# A nanobody against the helical face of a putative Rhodobacterales kinase

The starting design was a 116-residue nanobody, modelled against a mostly helical, acidic surface on a putative kinase from Rhodobacterales (possibly just one domain of it).

Target sequence: MSAPMHSEKLREGLQALRDGFLERVTARCLAIEGILAELDGSDEGHVAEADREAIQQHAHKTAGVAATFGFSVLGEKALAVEQLMTRADGTLPWSVARPEIEALLDEMEDALDEFS

Starting nanobody: EVQLVESGGGLVQAGGSLRLFCAASGFTFGKSATAWLRQAPGKRREWVALILKSGKVRYADSVKDRFTISRDNAKNTVSLQMNSLKPEDTAIYFCARHAREDSSLWGQGTQVTVSS

In silico complex, binder last:
Amino acid sequence: MSAPMHSEKLREGLQALRDGFLERVTARCLAIEGILAELDGSDEGHVAEADREAIQQHAHKTAGVAATFGFSVLGEKALAVEQLMTRADGTLPWSVARPEIEALLDEMEDALDEFS
Amino acid sequence: EVQLVESGGGLVQAGGSLRLFCAASGFTFGKSATAWLRQAPGKRREWVALILKSGKVRYADSVKDRFTISRDNAKNTVSLQMNSLKPEDTAIYFCARHAREDSSLWGQGTQVTVSS
Repeated sequence: MSAPMHSEKLREGLQALRDGFLERVTARCLAIEGILAELDGSDEGHVAEADREAIQQHAHKTAGVAATFGFSVLGEKALAVEQLMTRADGTLPWSVARPEIEALLDEMEDALDEFS
Repeated sequence: EVQLVESGGGLVQAGGSLRLFCAASGFTFGKSATAWLRQAPGKRREWVALILKSGKVRYADSVKDRFTISRDNAKNTVSLQMNSLKPEDTAIYFCARHAREDSSLWGQGTQVTVSS
């Protein structure tokens, strides 16, 4: 059993890593929201390459670490969105993409709410 | 009909303060995350502040310690108190709402102009 001071430094270090993850989730969530907002409620058309690449990167970075901090469902949704964006070939409709992206956003917001 | 309406914008001198309001009809803010974003002329829309359904708040670095987001569940409004305003804060300010299993919703925006 480590000394009390060593345990507190480890706990502080883990809290700092988790806070950093949640800060990045905040930024990624709002970046994706900004992309969806430009659709003005319409699902017409296909996911443009710039949007596909941006969403894929946000999902990839979220999926890689989410389970480590106890956000397994967030990680699952992020992986699903990442895989969808990776497989897109310029013909991915927003009507298909948006529901998966909204599910990811739901889990991002839940993660942010669960840890203060 | 579900709507978000921003208000409280206007012209203000540098160093001054302004309070923006986002009013909701057709839903309640207490069940959703709400963000303020802004778009200056010729620039991309950027996030400013976020209040989560739990009441936890987050801010962009550029406005930290100057702006305060808050929610009044009794009045069903979200507000943004903006202090120490700078000409760089000149923008159209939008509120946006995300709720679990709902599409994101955006207001029309309210103009803030900060003169030197």

Residues are numbered sequentially along each chain, without an antibody numbering scheme. All structures, and all verdicts on whether binding rose, fell or held, came from computation rather than experiment.

The binder's framework residues Trp47 and Trp106 rested on target Thr26, Leu30 and Ala37. CDR2 covered the target's C-terminal end, from Asp110 to Ser116, and also reached Thr26 and Leu30. CDR3 faced a band of target carboxylates that included Glu33, Asp106 and Glu109. Each step was compared with the incumbent, the best design up to that point.

## The CDR loops along the helices

Step 1, Arg58Ser in CDR2, was predicted to destabilize the complex severely. The binder's Arg58 had lain against target Thr26 and hydrogen-bonded to it. The serine variant could not be placed reliably on the target, so its contacts are unknown, though such a short side chain probably could not span that gap. The starting design stayed as the incumbent.

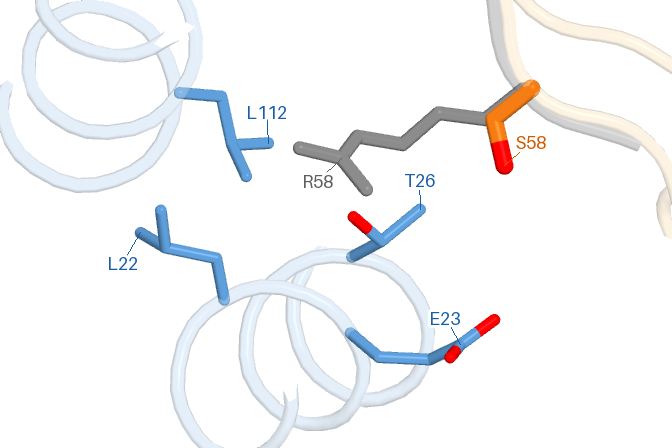
Arg58Ser, overlaid on the earlier pose near target Leu22, Glu23 and Thr26, with the old side chain in gray, the new one in orange and target residues in blue. These views use one predicted model apiece and draw its polar contacts as dashes; the description keeps to bonds found in a majority of the models.

In step 2, Ser103Tyr in CDR3 gave a much better predicted binder. Serine had only grazed target Glu102, whereas tyrosine lay against both Glu102 and target Arg98. Binder Ser104 also gained a backbone hydrogen bond to that arginine, and binder Arg58 reached target Leu22. The broad ring probably covered surface that serine had left unused. This variant became the incumbent.

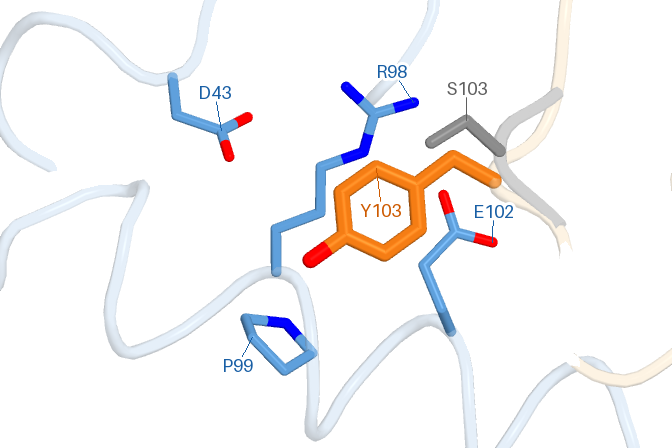
Ser103Tyr beside target Asp43, Arg98, Pro99 and Glu102.

Step 3 combined Ala33Trp in CDR1 with His98Arg in CDR3, and the pair was predicted to boost binding. Alanine had touched only target Glu109; tryptophan added Cys29 and Leu30. Histidine had hydrogen-bonded to target Glu102 and Asp106, while arginine formed salt bridges with those residues and with Glu33 and Glu109, still resting on Leu105. Nearby, binder Lys53 switched its salt bridge from target Asp110 to Asp113.

A large ring suits nonpolar surface, and a long, positively charged side chain suits clustered carboxylates, but their separate contributions were not resolved. Both replacements were carried forward.

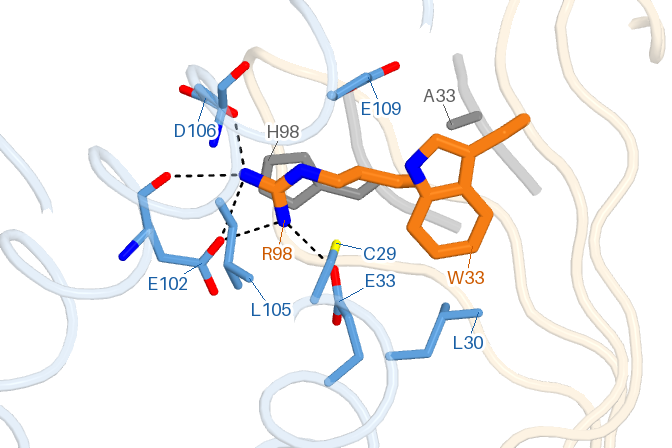
Ala33Trp and His98Arg among target Cys29, Leu30, Glu33, Glu102, Leu105, Asp106 and Glu109.

## CDR2 at the target's C-terminal end, and the CDR3 loop

Leu52Gln, in step 4, was predicted to be beneficial. Leucine had simply leaned on target Leu112. Glutamine kept that contact and hydrogen-bonded to the Leu112 backbone and to Asp113, while binder Trp33 also gained a hydrogen bond to Asp113. The amide apparently satisfied polar groups that a hydrocarbon side chain could not. Gln52 joined Trp33, Arg98 and Tyr103 in the new incumbent.

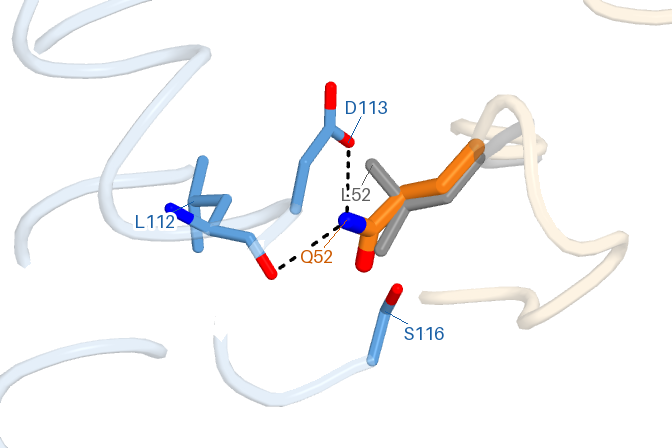
Leu52Gln next to target Leu112, Asp113 and Ser116.

Step 5 paired Arg100Asn with Tyr103Trp and produced a far poorer predicted binder. The binder's Arg100 had formed a salt bridge with target Asp110 and a hydrogen bond to the Asp106 backbone; asparagine made no lasting contact. Tyr103 had by now acquired a hydrogen bond to target Asp43. Tryptophan lost it and lay against target Leu39, Gly41 and Arg98 instead. Either replacement could have been costly, and neither was kept.

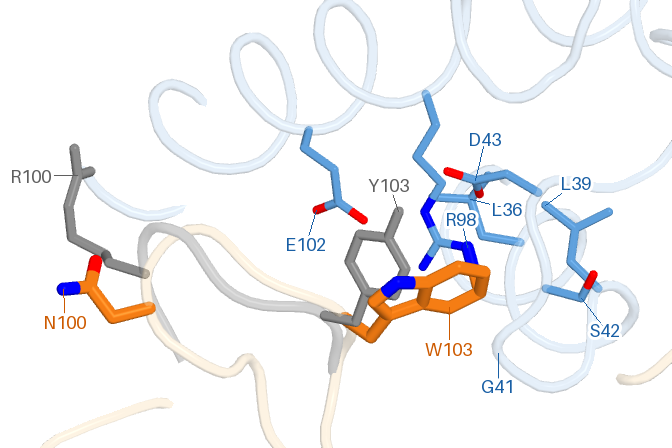
Arg100Asn and Tyr103Trp, shown with target Leu39, Gly41, Asp43, Arg98 and Glu102.

For step 6, Gln52Ile together with Arg58Asn was predicted to diminish binding. Isoleucine touched target Ser116 but could not reproduce glutamine's hydrogen bonds, and binder Trp33 lost its hold on target Leu112 and Asp113. Asn58 only brushed target Glu23 and Thr26, where arginine had rested on Thr26. Both losses were plausible causes, and the incumbent stood.

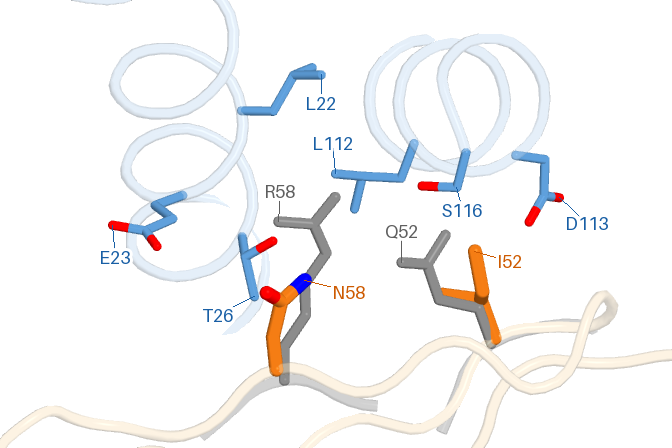
Gln52Ile and Arg58Asn with target Glu23, Thr26, Leu112, Asp113 and Ser116.

Step 7 tried Gln52Trp alone, which was predicted to be strongly deleterious. The indole lay against target Glu109 and Leu112, but the hydrogen bonds from position 52 disappeared, as did the contacts of binder Trp33 with target Leu112 and Asp113. A second bulky ring may have crowded the first, on a spot better served by a slender polar group. Gln52 was retained.

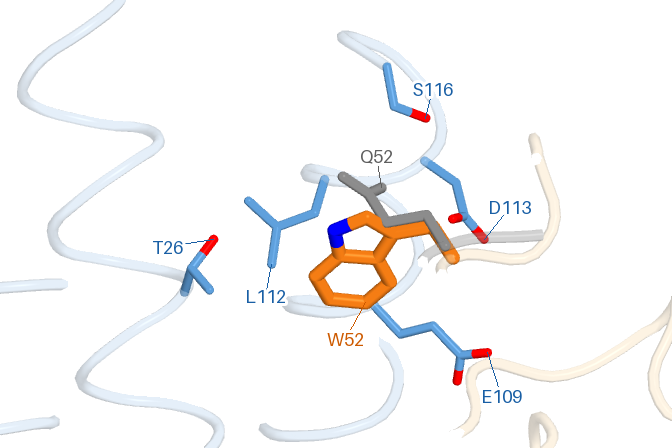
Gln52Trp near target Glu109, Leu112, Asp113 and Ser116.

## Binder position 103 and the target's Asp43 loop

Tyr103Ile made step 8 a poorer predicted binder than the incumbent. Tyrosine had hydrogen-bonded to target Asp43 and lain against target Arg98 and Glu102. Isoleucine missed the aspartate and scarcely met the other two, suggesting that hydrophobicity without reach was insufficient. It was discarded.

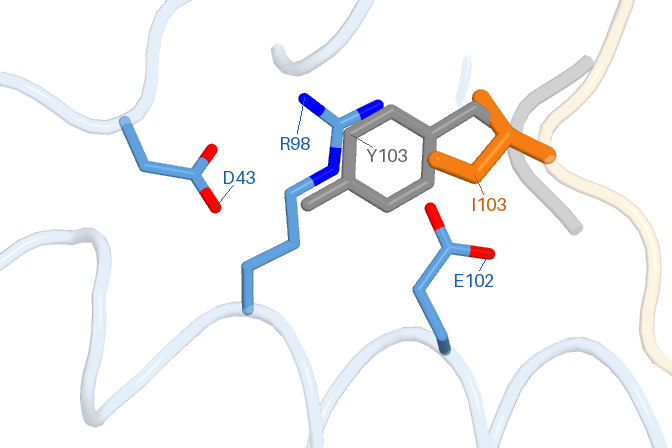
Tyr103Ile facing target Asp43, Arg98 and Glu102.

Step 9, Tyr103Asn, was predicted to destabilize the complex. Asparagine can donate hydrogen bonds, but it made none to target Asp43 and only skimmed target Arg98 and Glu102. The binder's framework also lost contacts with target Ala37, Glu38 and Ala50. A polar group on so short a stem seemed no substitute, and tyrosine stayed.

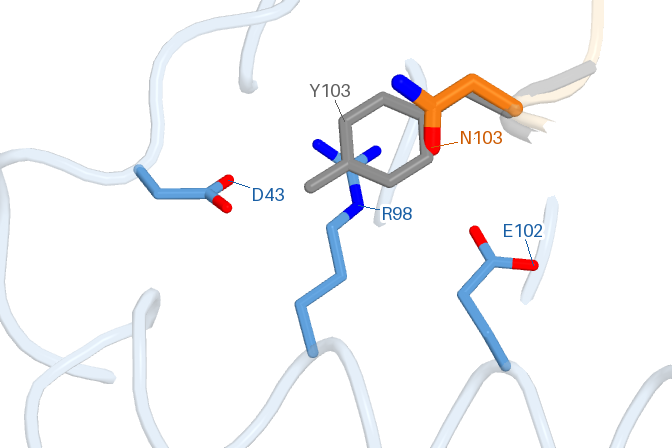
Tyr103Asn with target Asp43, Arg98 and Glu102.

In step 10, Tyr103Arg was predicted to be roughly neutral. Arginine exchanged tyrosine's hydrogen bond to target Asp43 for a salt bridge and still lay along target Arg98, although that brought like charges close together. Attraction and repulsion may have offset each other. The incumbent was unchanged, but the result suggested that length and a partner for Asp43 mattered more than an aromatic ring as such.

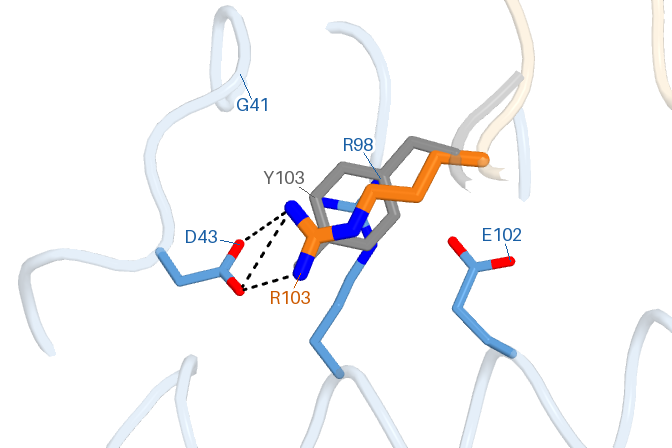
Tyr103Arg beside target Gly41, Asp43, Arg98 and Glu102.

Step 11 introduced Gln52Leu and Tyr103Pro, a combination predicted to be deleterious. Leucine kept the contact with target Leu112 but gave up glutamine's hydrogen bonds, undoing step 4. Proline made only glancing contact with target Glu102 and may also have constrained the loop. Both probably contributed, and the pair was dropped.

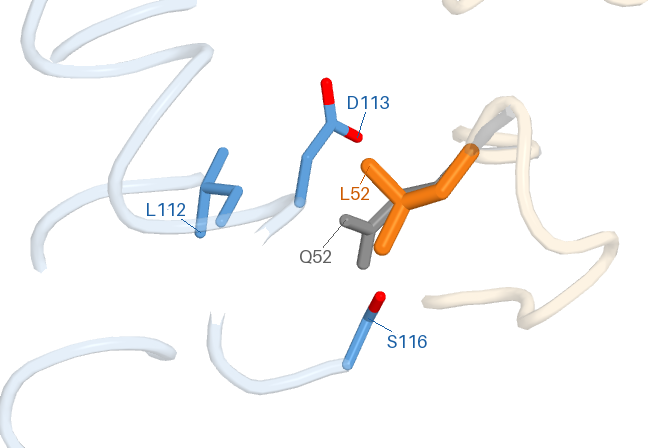
Gln52Leu against target Leu112, Asp113 and Ser116.

## The acidic band and its borders

With Arg98Pro and Ser104Gly in step 12, binding was predicted to diminish sharply. The binder's Arg98 had formed salt bridges with target Glu33, Asp106 and Glu109, and Ser104 had hydrogen-bonded to Glu33. The variant settled into a different pose, with proline against target Leu30 and Glu33 and glycine making no consistent contact. Lost charge pairing and an altered CDR3 backbone could each explain the shift. The incumbent remained.

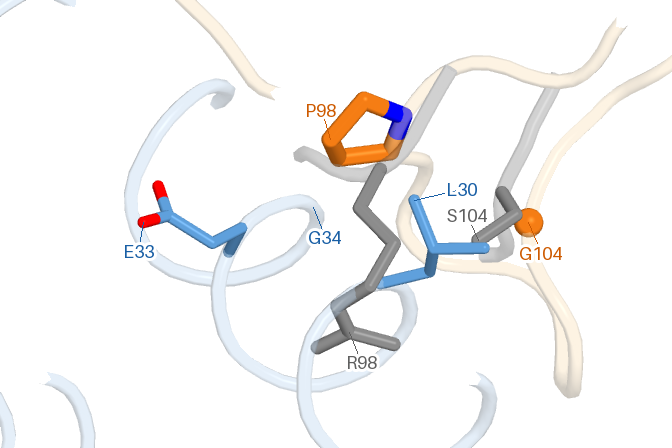
Arg98Pro and Ser104Gly near target Leu30, Glu33 and Gly34, with the old binder overlaid on the new pose.

Step 13, Trp33Phe with Lys53Arg, yielded a poorer predicted binder. Phenylalanine still touched target Glu109 and Leu112, but it no longer reached Cys29 and lacked the indole NH to hydrogen-bond with Asp113. Arg53 kept lysine's salt bridges to target Glu109 and Asp113 and added one to Asp110. That gain apparently failed to cover the losses, which included framework hydrogen bonds to target Glu38 and Ala50. Neither replacement was isolated or adopted.

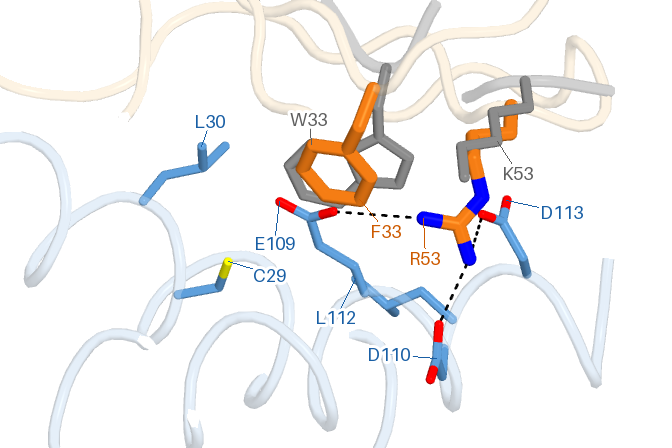
Trp33Phe and Lys53Arg among target Cys29, Glu109, Asp110, Leu112 and Asp113.

Tyr103Trp and Ser104Tyr, in step 14, were predicted to destabilize the complex greatly. The original side chains had hydrogen-bonded to target Asp43 and Glu33, respectively. No trustworthy pose emerged for the variant, so contacts could not explain the result, although adjacent large rings may have been hard to accommodate. The variant was set aside.

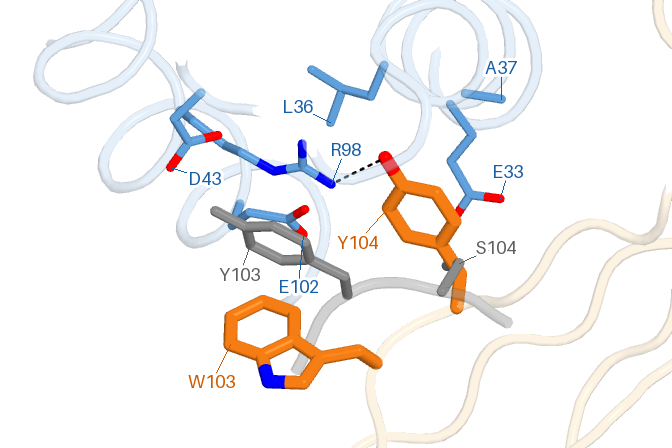
Tyr103Trp and Ser104Tyr with target Glu33, Ala37, Asp43, Arg98 and Glu102.

Step 15 brought together Ser54Tyr and Arg98Ile and was predicted to be highly deleterious. Serine had hydrogen-bonded to target Ser116, while tyrosine found no stable partner. Isoleucine touched target Leu30 and Glu33 but offered no charge to the acidic band, and the hydrogen bonds from binder Glu101 and Tyr103 vanished too. As in step 12, losing arginine was a likely cause, though it was not tested alone. The incumbent held.

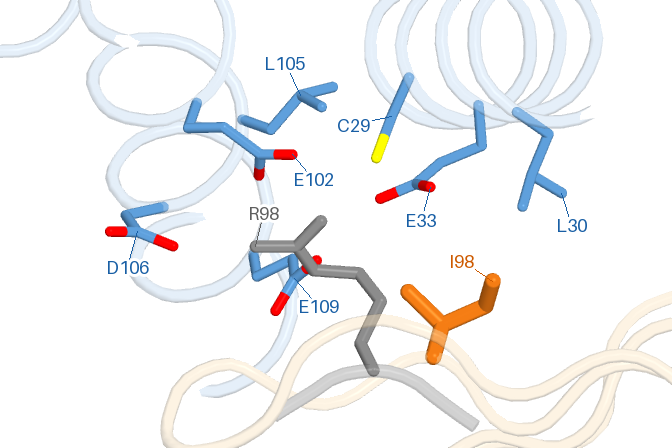
Arg98Ile among target Leu30, Glu33, Leu105, Asp106 and Glu109.

In step 16, Tyr103Ala was predicted to diminish binding. The methyl group made no sustained contact, leaving target Asp43, Arg98 and Glu102 without the partner that tyrosine had provided. This agreed with the other short side chains tried here, and alanine was not kept.

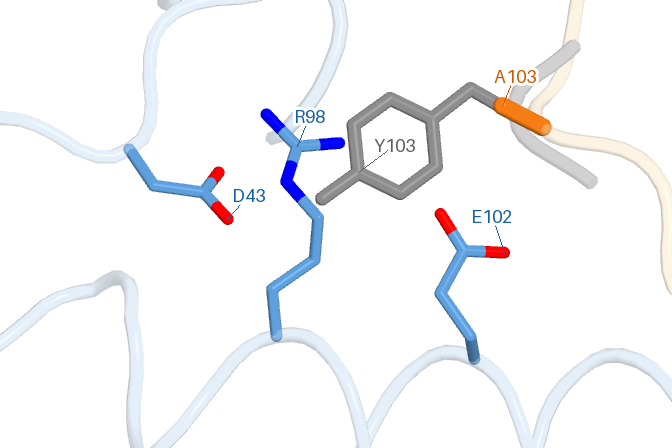
Tyr103Ala opposite target Asp43, Arg98 and Glu102.

## The interface as a whole

The best design was the one from step 4, carrying Ala33Trp, Leu52Gln, His98Arg and Ser103Tyr. It had a confidently modelled interface and was a far better predicted binder than the start.

Final nanobody: EVQLVESGGGLVQAGGSLRLFCAASGFTFGKSWTAWLRQAPGKRREWVALIQKSGKVRYADSVKDRFTISRDNAKNTVSLQMNSLKPEDTAIYFCARRAREDYSLWGQGTQVTVSS

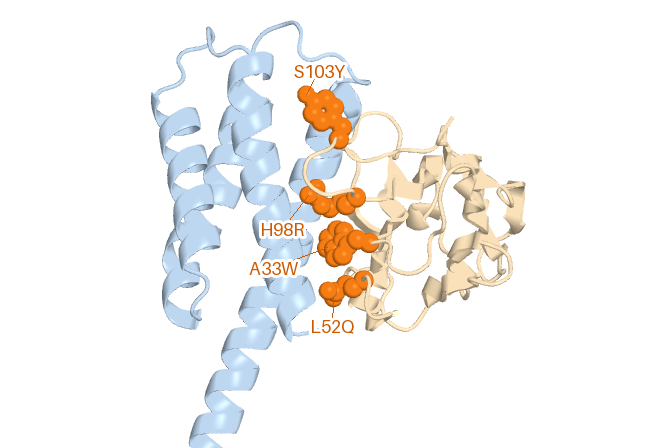
The whole final complex, with the target in pale blue, the binder in pale orange and the side chains that differ from the start as orange spheres.

The predictions favored positive charge along the target's acidic band, with binder Arg98 pairing with Glu33, Asp106 and Glu109, and Lys53 and Arg100 serving Glu109, Asp110 and Asp113. They favored tryptophan at binder position 33, spanning target Cys29 to Asp113, and small polar serines at 54 and 104. Support for these choices came from paired replacements, and the framework contacts were never varied directly.

The clearest preferences came from single replacements. Binder position 103 needed a long side chain able to lie along target Arg98 and reach Asp43, with tyrosine and arginine about equal. Position 52 favored glutamine, which both touched target Leu112 and hydrogen-bonded around it, and position 58 favored arginine over serine beside target Thr26. The things to avoid were short side chains at 58 or 103, nonpolar or bulky ones at 52, and combinations that removed the CDR3 arginines or put tryptophan at 103.